# Designing a minibinder for a DUF721 protein

The target is a DUF721 domain-containing protein from Actinomycetota.

Target sequence: MNANRGPQRIDASLEKLLGNLNAPSVDVLDVIFRAWGSIVGPDLAEHTRPGSIDGDLLTVTADDPTWAAEFRWLEKEVVARLAEATGSDRIHRLHVRVSRGS

Starting binder: NIYPASIRVLNVVRDGLEKGKSAKKIRKEAIKEIDYIIKNEGLSKEEGKIILELVDKLLALIPDEDPEDYKITAEIAMFLIRQIYKYLRKMQ

The predicted pose of the binder on its target:
């Protein structure tokens, strides 16, 4: 309504900021984080985490290069499970990086 | 300017989440930072209100009494803060 003159709903304000960042909505993030073990499998879930999202790209952080390699072997299956969990194929590219300080 | 002010307030929220502070305590600290910026750095009261609404939406994710749920919801909130930082730094 008159969004510029008073408080805005958080969903609208946050979604506007996230839209400008090519990021998914908060409810999609809730699914991704809570279902991470189902999406990547229990072994990878203990050694990886969602890092960032830019448009259709999810960057995943892995504990070390061995776990990053394991993630890369399963990438197509992870994309499929991510689409199933979120009900959307908007995120369909994956990149894995190693983080030493997480 | 709302962009640098937002970054500073989000730093307070992120630091509180990392330390496991309650949503109530983090909000109090965020308000103190907003008030300081209004008084000293040209942030309008209306801009401060917008920043506080963003803070409140992030903190709404944080439960009072479930430590397992706190860990997950704090991770989501900090993920969102990282996404917002990317946007805000480009807008400065």
């Amino acid at each position: 309504m008159n969004a510029n003159r008073g408080p805005q709903r958080i969903d609208a304000s946050l979604e506007k900021l996230l839209g400008n960042l090519n990021a998914p909505s908060v409810d999609v993030l809730d699914v991704i984080f809570r279902a991470w073990g189902s999406i990547v499998g229990p072994d990878l879930a203990e050694h990886t985490r969602p890092g960032s999202i830019d448009g259709d790209l999810l960057t995943v952080t892995a504990d070390d290069p061995t776990w990053a390699a394991e993630f890369r072997w399963l990438e197509k299956e992870v994309v499929a499970r991510l689409a199933e969990a979120t009900g959307s194929d908007r995120i369909h590219r994956l990149h894995v990086r190693v983080s030493r300080g997480s | 300017n709302i962009y640098p002010a937002s970054i500073r307030v989000l730093n307070v929220v992120r630091d509180g989440l990392e330390k496991g502070k309650s949503a109530k305590k983090i909000r109090k600290e965020a308000i103190k930072e907003i008030d300081y910026i209004i008084k000293n750095e040209g942030l309008s009261k209306e801009e401060g209100k917008i920043i506080l609404e963003l803070v409140d939406k992030l903190l709404a994710l944080i439960p009072d009494e479930d430590p397992e749920d706190y860990k997950i919801t704090a991770e989501i909130a900090m993920f969102l803060i990282r996404q917002i930082y990317k946007y805000l730094r480009k807008m400065q």

Nothing here has been tested at the bench: all structures and effects on binding are computer predictions.

## Helices 3 and 4 against the target's nonpolar side chains

Q: The starting binder is the first reference. Its Lys57 rests on target Ile10, and its Phe79 sits among target Leu29, Phe33 and the Pro50–Ile53 strand. What does Lys57Met+Phe79Ser do?

A: Predicted affinity falls sharply, and the binder has no reliable placement. Serine probably leaves the ring's space unfilled, though the methionine may contribute too.

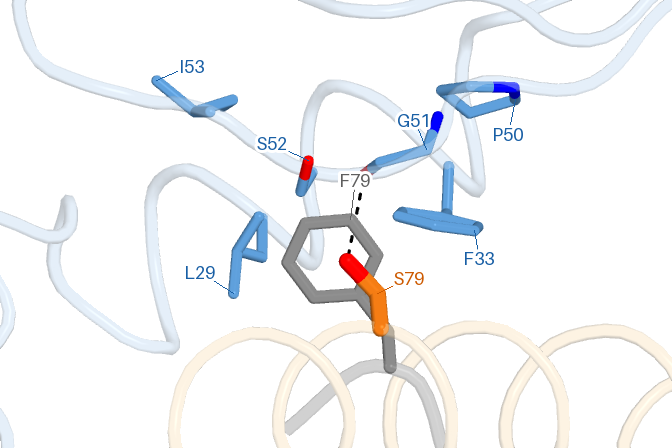
Phe79Ser beside target Leu29, Phe33 and Pro50–Ile53, with the old side chain gray, the new one orange and target residues blue. Throughout, dashed lines are the polar contacts of just the one model drawn; a bond that most other predictions lack is treated as absent in the text.

Q: Binder Leu54 lies against target Leu14 and Leu17, and binder Glu75 against target Phe33. How does Leu54Gly+Glu75Val fare?

A: It is expected to hurt, and the pose becomes uncertain. Glycine offers no side chain for packing and tends to loosen helices, which could explain the loss.

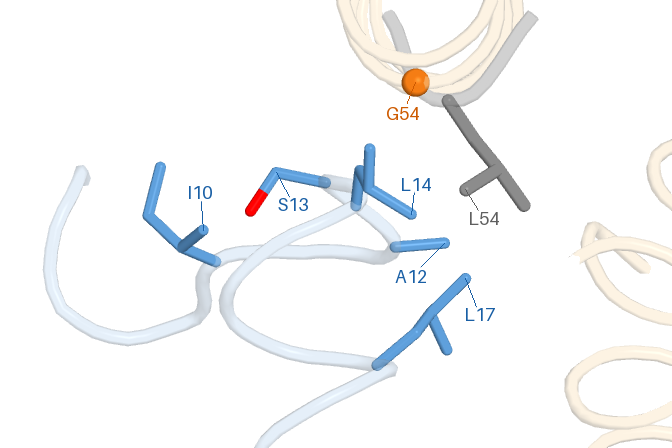
Leu54Gly near target Ile10, Ser13, Leu14 and Leu17.

Q: Like Leu54, binder Leu80 meets target leucines, in its case Leu18 and Leu29. What about Leu54Met+Leu80Asp?

A: The pair is predicted to be severely damaging, with no dependable complex. Aspartate is the likelier cause, since burying a charge among leucines is costly.

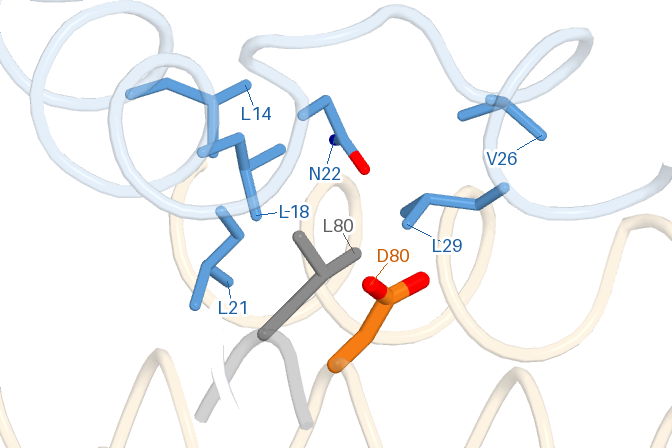
Leu80Asp near target Leu14, Leu18, Leu21 and Leu29.

Q: Binder Thr73 only grazes target Arg34, while Phe79 fills the hollow between target Phe33 and the strand. Where does Thr73Ser+Phe79Val land?

A: Predicted affinity falls, and the docking is unclear. Valine is nonpolar but probably too short to stand in for the ring.

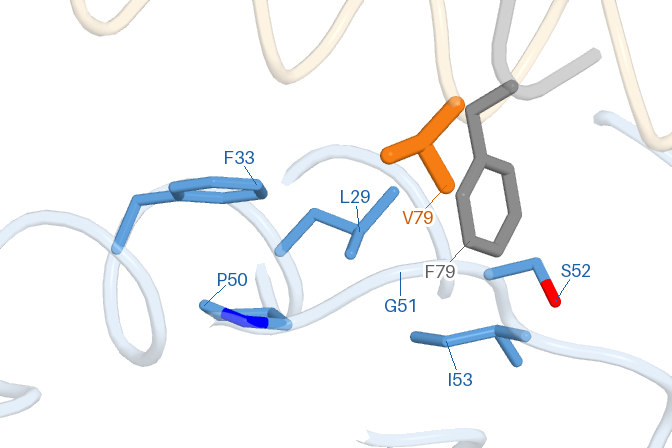
Phe79Val among target Leu29, Phe33 and Pro50–Ile53.

Q: Binder Glu53 brushes target Ile10, and Glu75 leans on target Phe33. What happens with Glu53Phe+Glu75Phe?

A: This is expected to hurt badly. No trustworthy pose emerges, and the old contacts do not explain why two rings fare so poorly beside nonpolar partners.

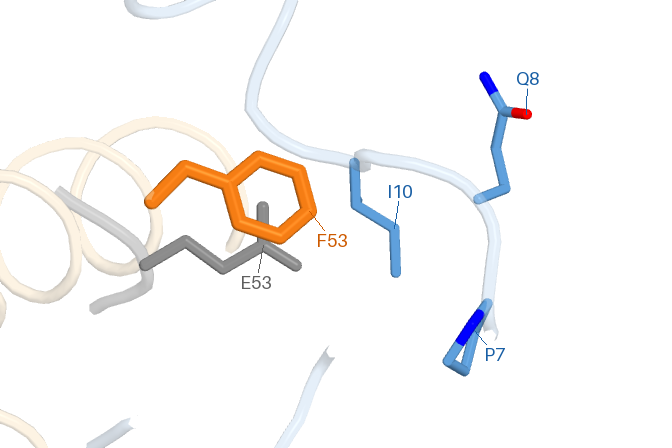
Glu53Phe near target Pro7, Gln8 and Ile10.

## Helix 4 and the target's strand

Q: Thr73Ile+Phe79Asn again alters the binder residue skimming target Arg34 and the ring beside target Phe33. What follows?

A: Predicted affinity drops steeply, leaving the binder's position unresolved. Asparagine's polar amide seems ill suited to a largely nonpolar hollow.

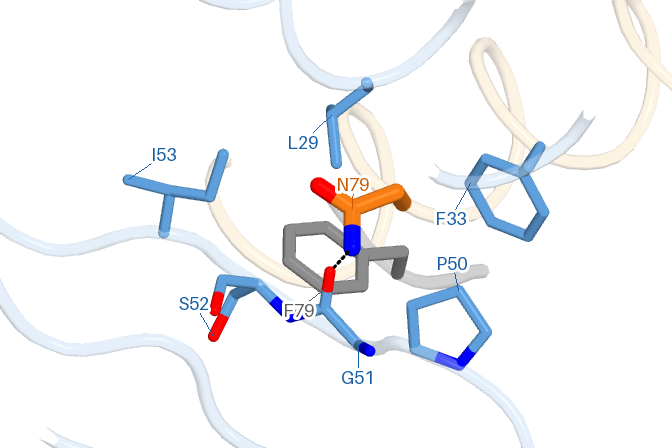
Phe79Asn among target Leu29, Phe33 and Pro50–Ile53.

Q: One turn beyond the Phe79 ring and its hollow, binder Arg82 hydrogen-bonds to the backbone of target Gly51. How does Phe79Pro+Arg82Pro do?

A: It is predicted to be very damaging, with no convincing pose. Both contacting side chains are gone, and two nearby prolines may also distort the helix.

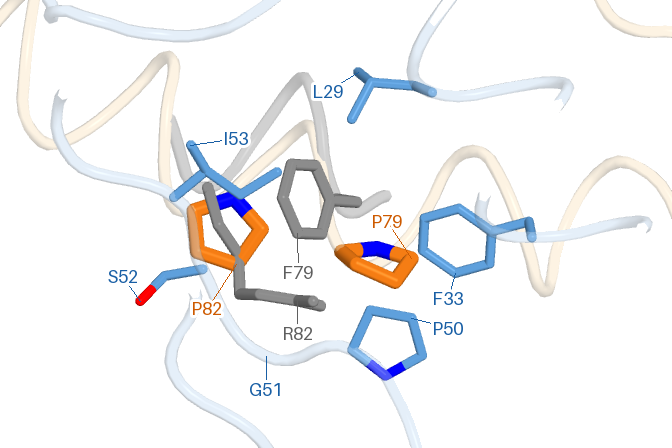
Phe79Pro+Arg82Pro laid onto the reference pose, beside target Leu29, Phe33 and Pro50–Ile53.

Q: Binder Asp69 forms a salt bridge with target Arg34, and binder Gln83 hydrogen-bonds to the backbone of target Ile53. What does Asp69Glu+Gln83Ile bring?

A: It is predicted to be tolerated, and the reference stays. Glu69 keeps the bridge, while Ile83 trades the hydrogen bond for packing on target Leu21 and Ala23. The pose shifts, separating binder Leu80 from target Leu18 and binder Tyr87 from target Asn20. Gains and losses may roughly cancel.

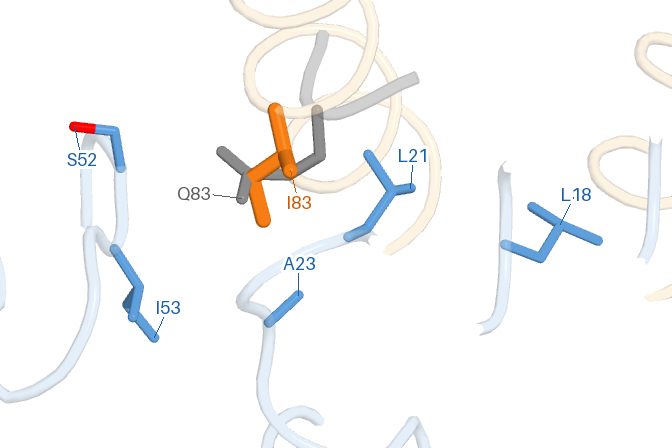
Gln83Ile near target Leu18, Leu21, Ala23, Ser52 and Ile53.

Q: Binder Glu75 and Phe79 both touch target Phe33. What is the effect of Glu75Ile+Phe79Met?

A: Predicted affinity falls, and the arrangement of the chains is in doubt. Flexible methionine may be an imperfect substitute for a flat ring, though the isoleucine could also matter.

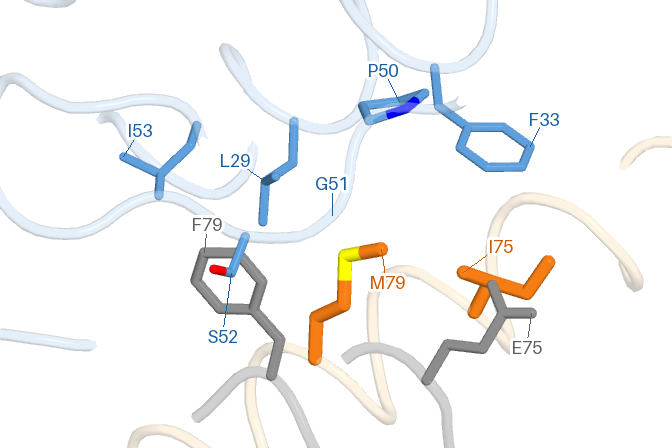
Glu75Ile+Phe79Met beside target Leu29, Phe33 and Pro50–Ile53.

Q: Binder Ile72 rests along target Arg34, two turns from Phe79 in its hollow. What about Ile72Leu+Phe79Ser?

A: The pair is expected to hurt greatly, and no firm pose appears. Serine at 79 has now accompanied a large loss with two different partners, making it the probable cause.

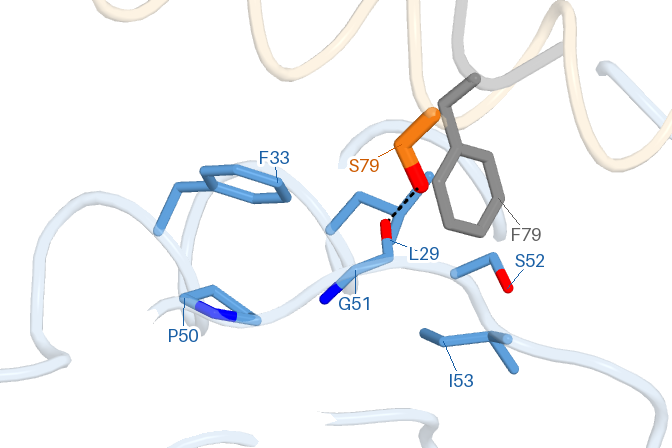
Phe79Ser among target Leu29, Phe33 and Pro50–Ile53.

Q: Asp69Glu+Phe79Tyr lengthens the acid paired with target Arg34 and adds a hydroxyl to the ring against the target's strand. How does it fare?

A: Predicted affinity plunges, with no credible docking. Glu69 appeared earlier in a tolerated pair, so suspicion falls on the tyrosine, whose hydroxyl may lack room or a partner.

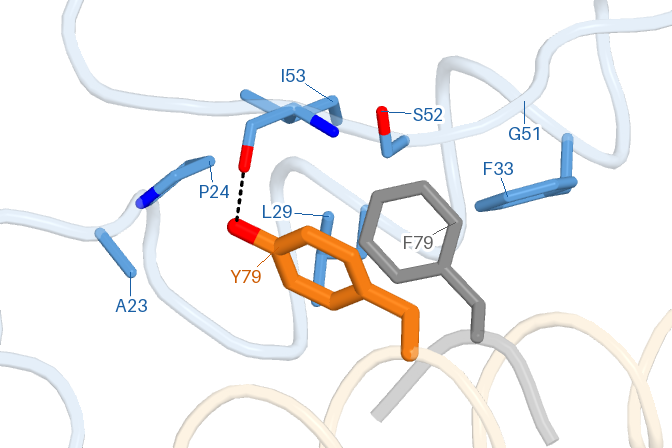
Phe79Tyr near target Ala23, Pro24, Leu29, Phe33 and Gly51–Ile53.

Q: Binder Phe79 packs against target Ile53, and Gln83 bonds to that residue's backbone. What does Phe79Trp+Gln83Lys do?

A: It is predicted to be highly damaging, and the complex is poorly defined. Tryptophan may overfill the hollow, and lysine brings a charge near nonpolar residues.

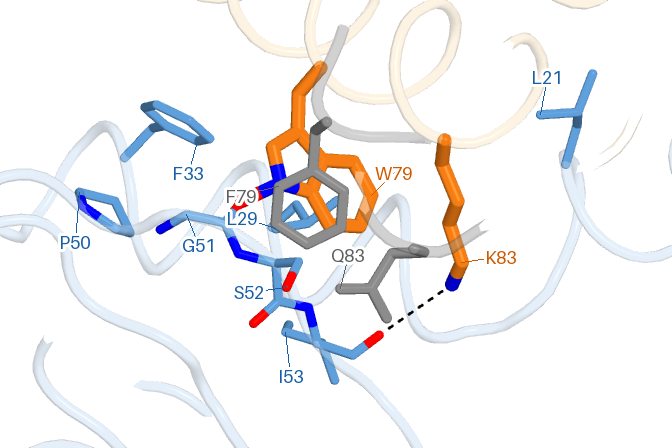
Phe79Trp+Gln83Lys near target Leu21, Leu29, Phe33 and Pro50–Ile53.

## The flanks of the interface

Q: Binder Glu75 touches target Phe33, and binder Tyr87 covers target Leu17, Asn20 and Leu21. How does Glu75Trp+Tyr87Phe turn out?

A: Predicted affinity falls, without a reliable pose. Tryptophan's bulk or the missing hydroxyl could be responsible, and the pair cannot distinguish them.

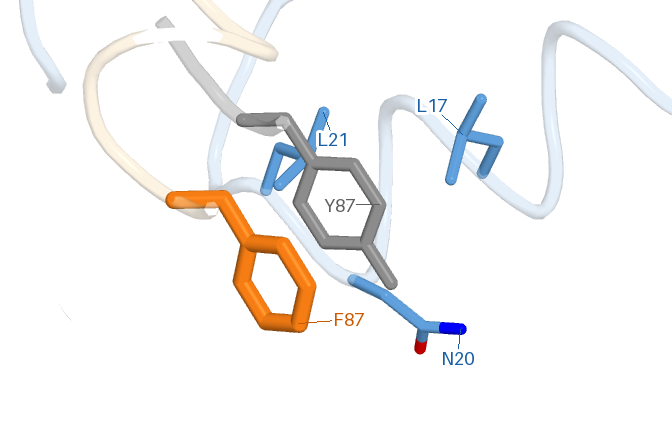
Tyr87Phe beside target Leu17, Asn20 and Leu21.

Q: Binder Lys86 hydrogen-bonds to target Ser52. What happens when it changes along with Glu75, the neighbor of target Phe33, in Glu75Pro+Lys86Leu?

A: Predicted affinity holds about level, so the reference is unchanged. Pro75 still meets target Phe33, while Leu86 makes no lasting contact. The bond to Ser52 looks dispensable, but the contacts do not explain why a helix accepts proline here.

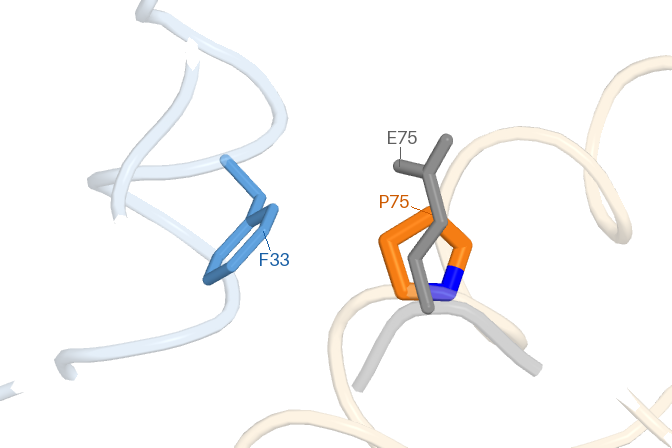
Glu75Pro beside target Phe33.

Q: Asp69Tyr+Glu75Ile replaces the binder acids that meet target Arg34 and Phe33, respectively. What is the result?

A: It is expected to hurt, and the binder's placement is uncertain. Tyrosine cannot keep the salt bridge, although Ile75 was also in an earlier losing pair.

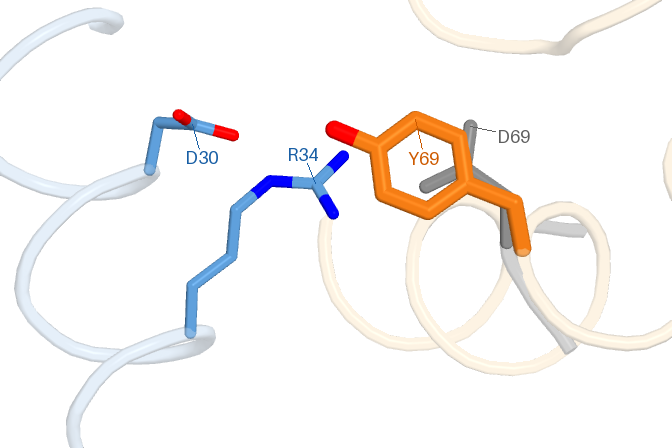
Asp69Tyr laid onto the reference pose, near target Asp30 and Arg34.

Q: Binder Leu54 contacts target Leu14 and Leu17, while Gln83 bonds to the backbone of target Ile53. What about Leu54Ala+Gln83Trp?

A: The pair is predicted to be tolerated and is not carried forward. Ala54 only skims target Leu14. Trp83 keeps the backbone bond and spreads over target Leu18, Leu21, Asn22 and Ala23. That may offset the smaller alanine and two contacts lost elsewhere, binder Leu80 with target Leu18 and binder Tyr87 with target Asn20.

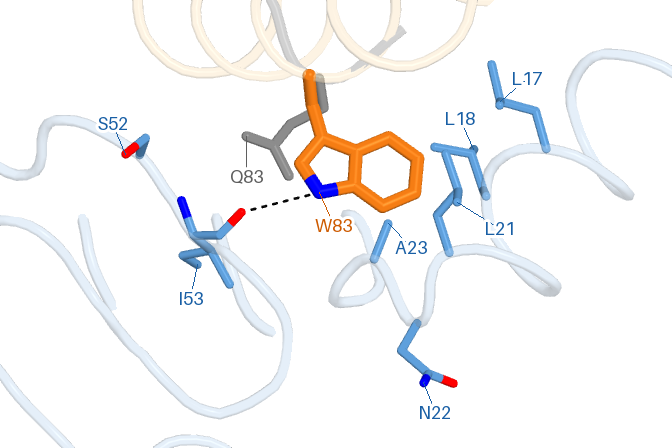
Leu54Ala's partner change, Gln83Trp, near target Leu18, Leu21, Asn22, Ala23 and Ile53.

Q: Binder Ile50 has no steady target partner, whereas Tyr87 lies across target Leu17, Asn20 and Leu21. What does Ile50Thr+Tyr87Lys do?

A: Predicted affinity rises, and this design becomes the reference. Thr50 makes no steady contact either, Lys87 packs only on target Leu21, and binder Leu80 loses target Leu18. These thinner contacts do not account for the gain, and neither change can be credited alone.

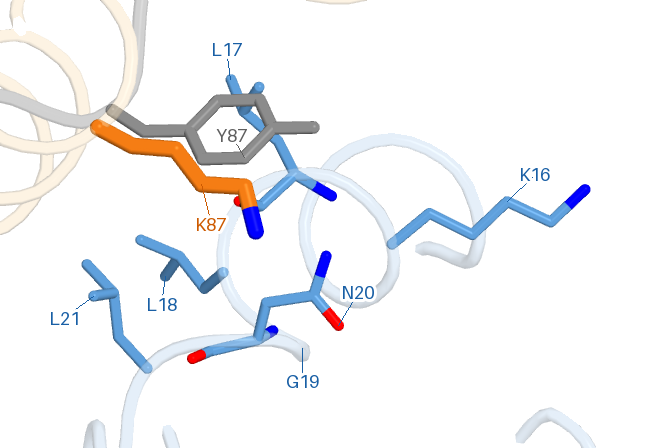
Tyr87Lys beside target Lys16–Leu21.

Q: In this reference, binder Thr73 lightly touches target Arg34, and binder Tyr85 has no regular partner on the target. How does Thr73Val+Tyr85Lys fare?

A: It is predicted to be strongly advantageous and becomes the reference, keeping Thr50 and Lys87. Neither new side chain holds a target contact, but the pose shifts. Binder Tyr3 reaches target Leu17 and Leu21, and binder Thr50 meets target Ser13, while binder Leu54 leaves target Leu17. The benefit is probably indirect, through how the binder sits.

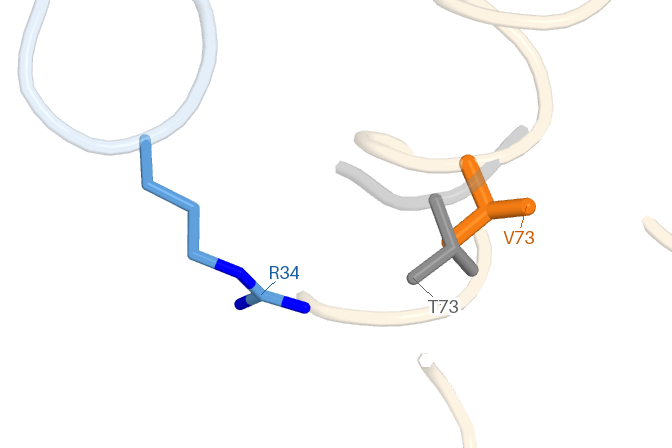
Thr73Val near target Arg34.

Q: Binder Ile72 still lies along target Arg34, and Glu75 against target Phe33. What comes of Ile72Arg+Glu75Arg?

A: Predicted affinity falls a long way, with no secure pose, and the reference stands. Added positive charge near target Arg34 probably repels it.

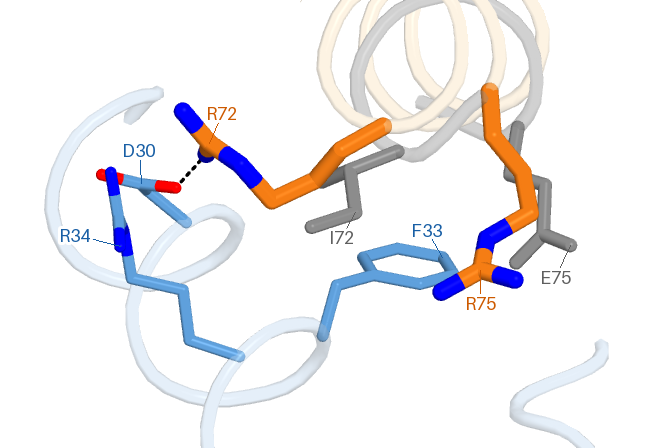
Ile72Arg+Glu75Arg near target Asp30, Phe33 and Arg34.

## What this target wants

The best design carries Ile50Thr+Thr73Val+Tyr85Lys+Tyr87Lys. Its predicted affinity is far above the start's, and its interface is modelled with confidence.

Final binder: NIYPASIRVLNVVRDGLEKGKSAKKIRKEAIKEIDYIIKNEGLSKEEGKTILELVDKLLALIPDEDPEDYKIVAEIAMFLIRQIKKKLRKMQ

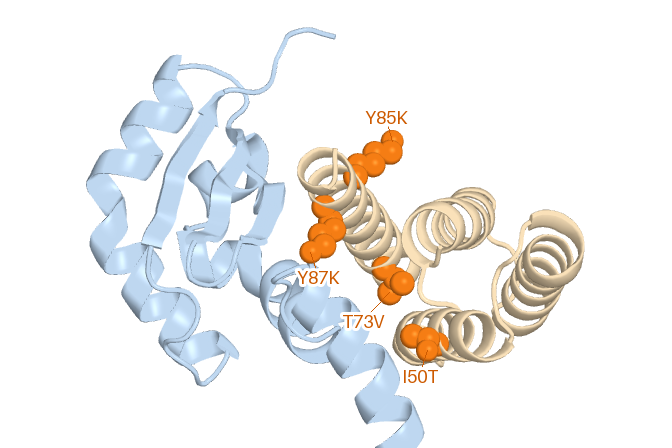
The final complex, with the target pale blue, the binder pale orange and side chains that differ from the start as orange spheres.

The predictions favor a nonpolar center on binder helix 4. Phe79 fits among target Leu29, Phe33 and Pro50–Ile53, with Ile76 and Leu80 also on target Leu29. Every pair that replaces Phe79 lowers predicted affinity, even with tyrosine or tryptophan.

Around that center, they favor an acid at binder position 69 and nonpolar Ile72 facing target Arg34. Binder Arg82 and Gln83 hydrogen-bond to the strand's backbone, though pairs with isoleucine or tryptophan at 83 are tolerated. In the final model, binder Lys57 and Lys90 form salt bridges with target Asp27 and Asp54, and binder Lys87 bonds to the backbone of target Asn20.

The target's leucines are best met with nonpolar packing: binder Leu54 on Leu14, Ile2 and Tyr3 on Leu17, and Tyr3 and Ile84 on Leu21. Positions with little direct contact deserve attention too, since the largest predicted gain comes from changing 73 and 85 together.

The predictions argue against replacing Phe79, putting an acid at 80, or adding positive charge near target Arg34. Position 75 also calls for care, as only the pair with proline avoids a predicted loss. All changes come in pairs, so these single-position lessons remain inferences.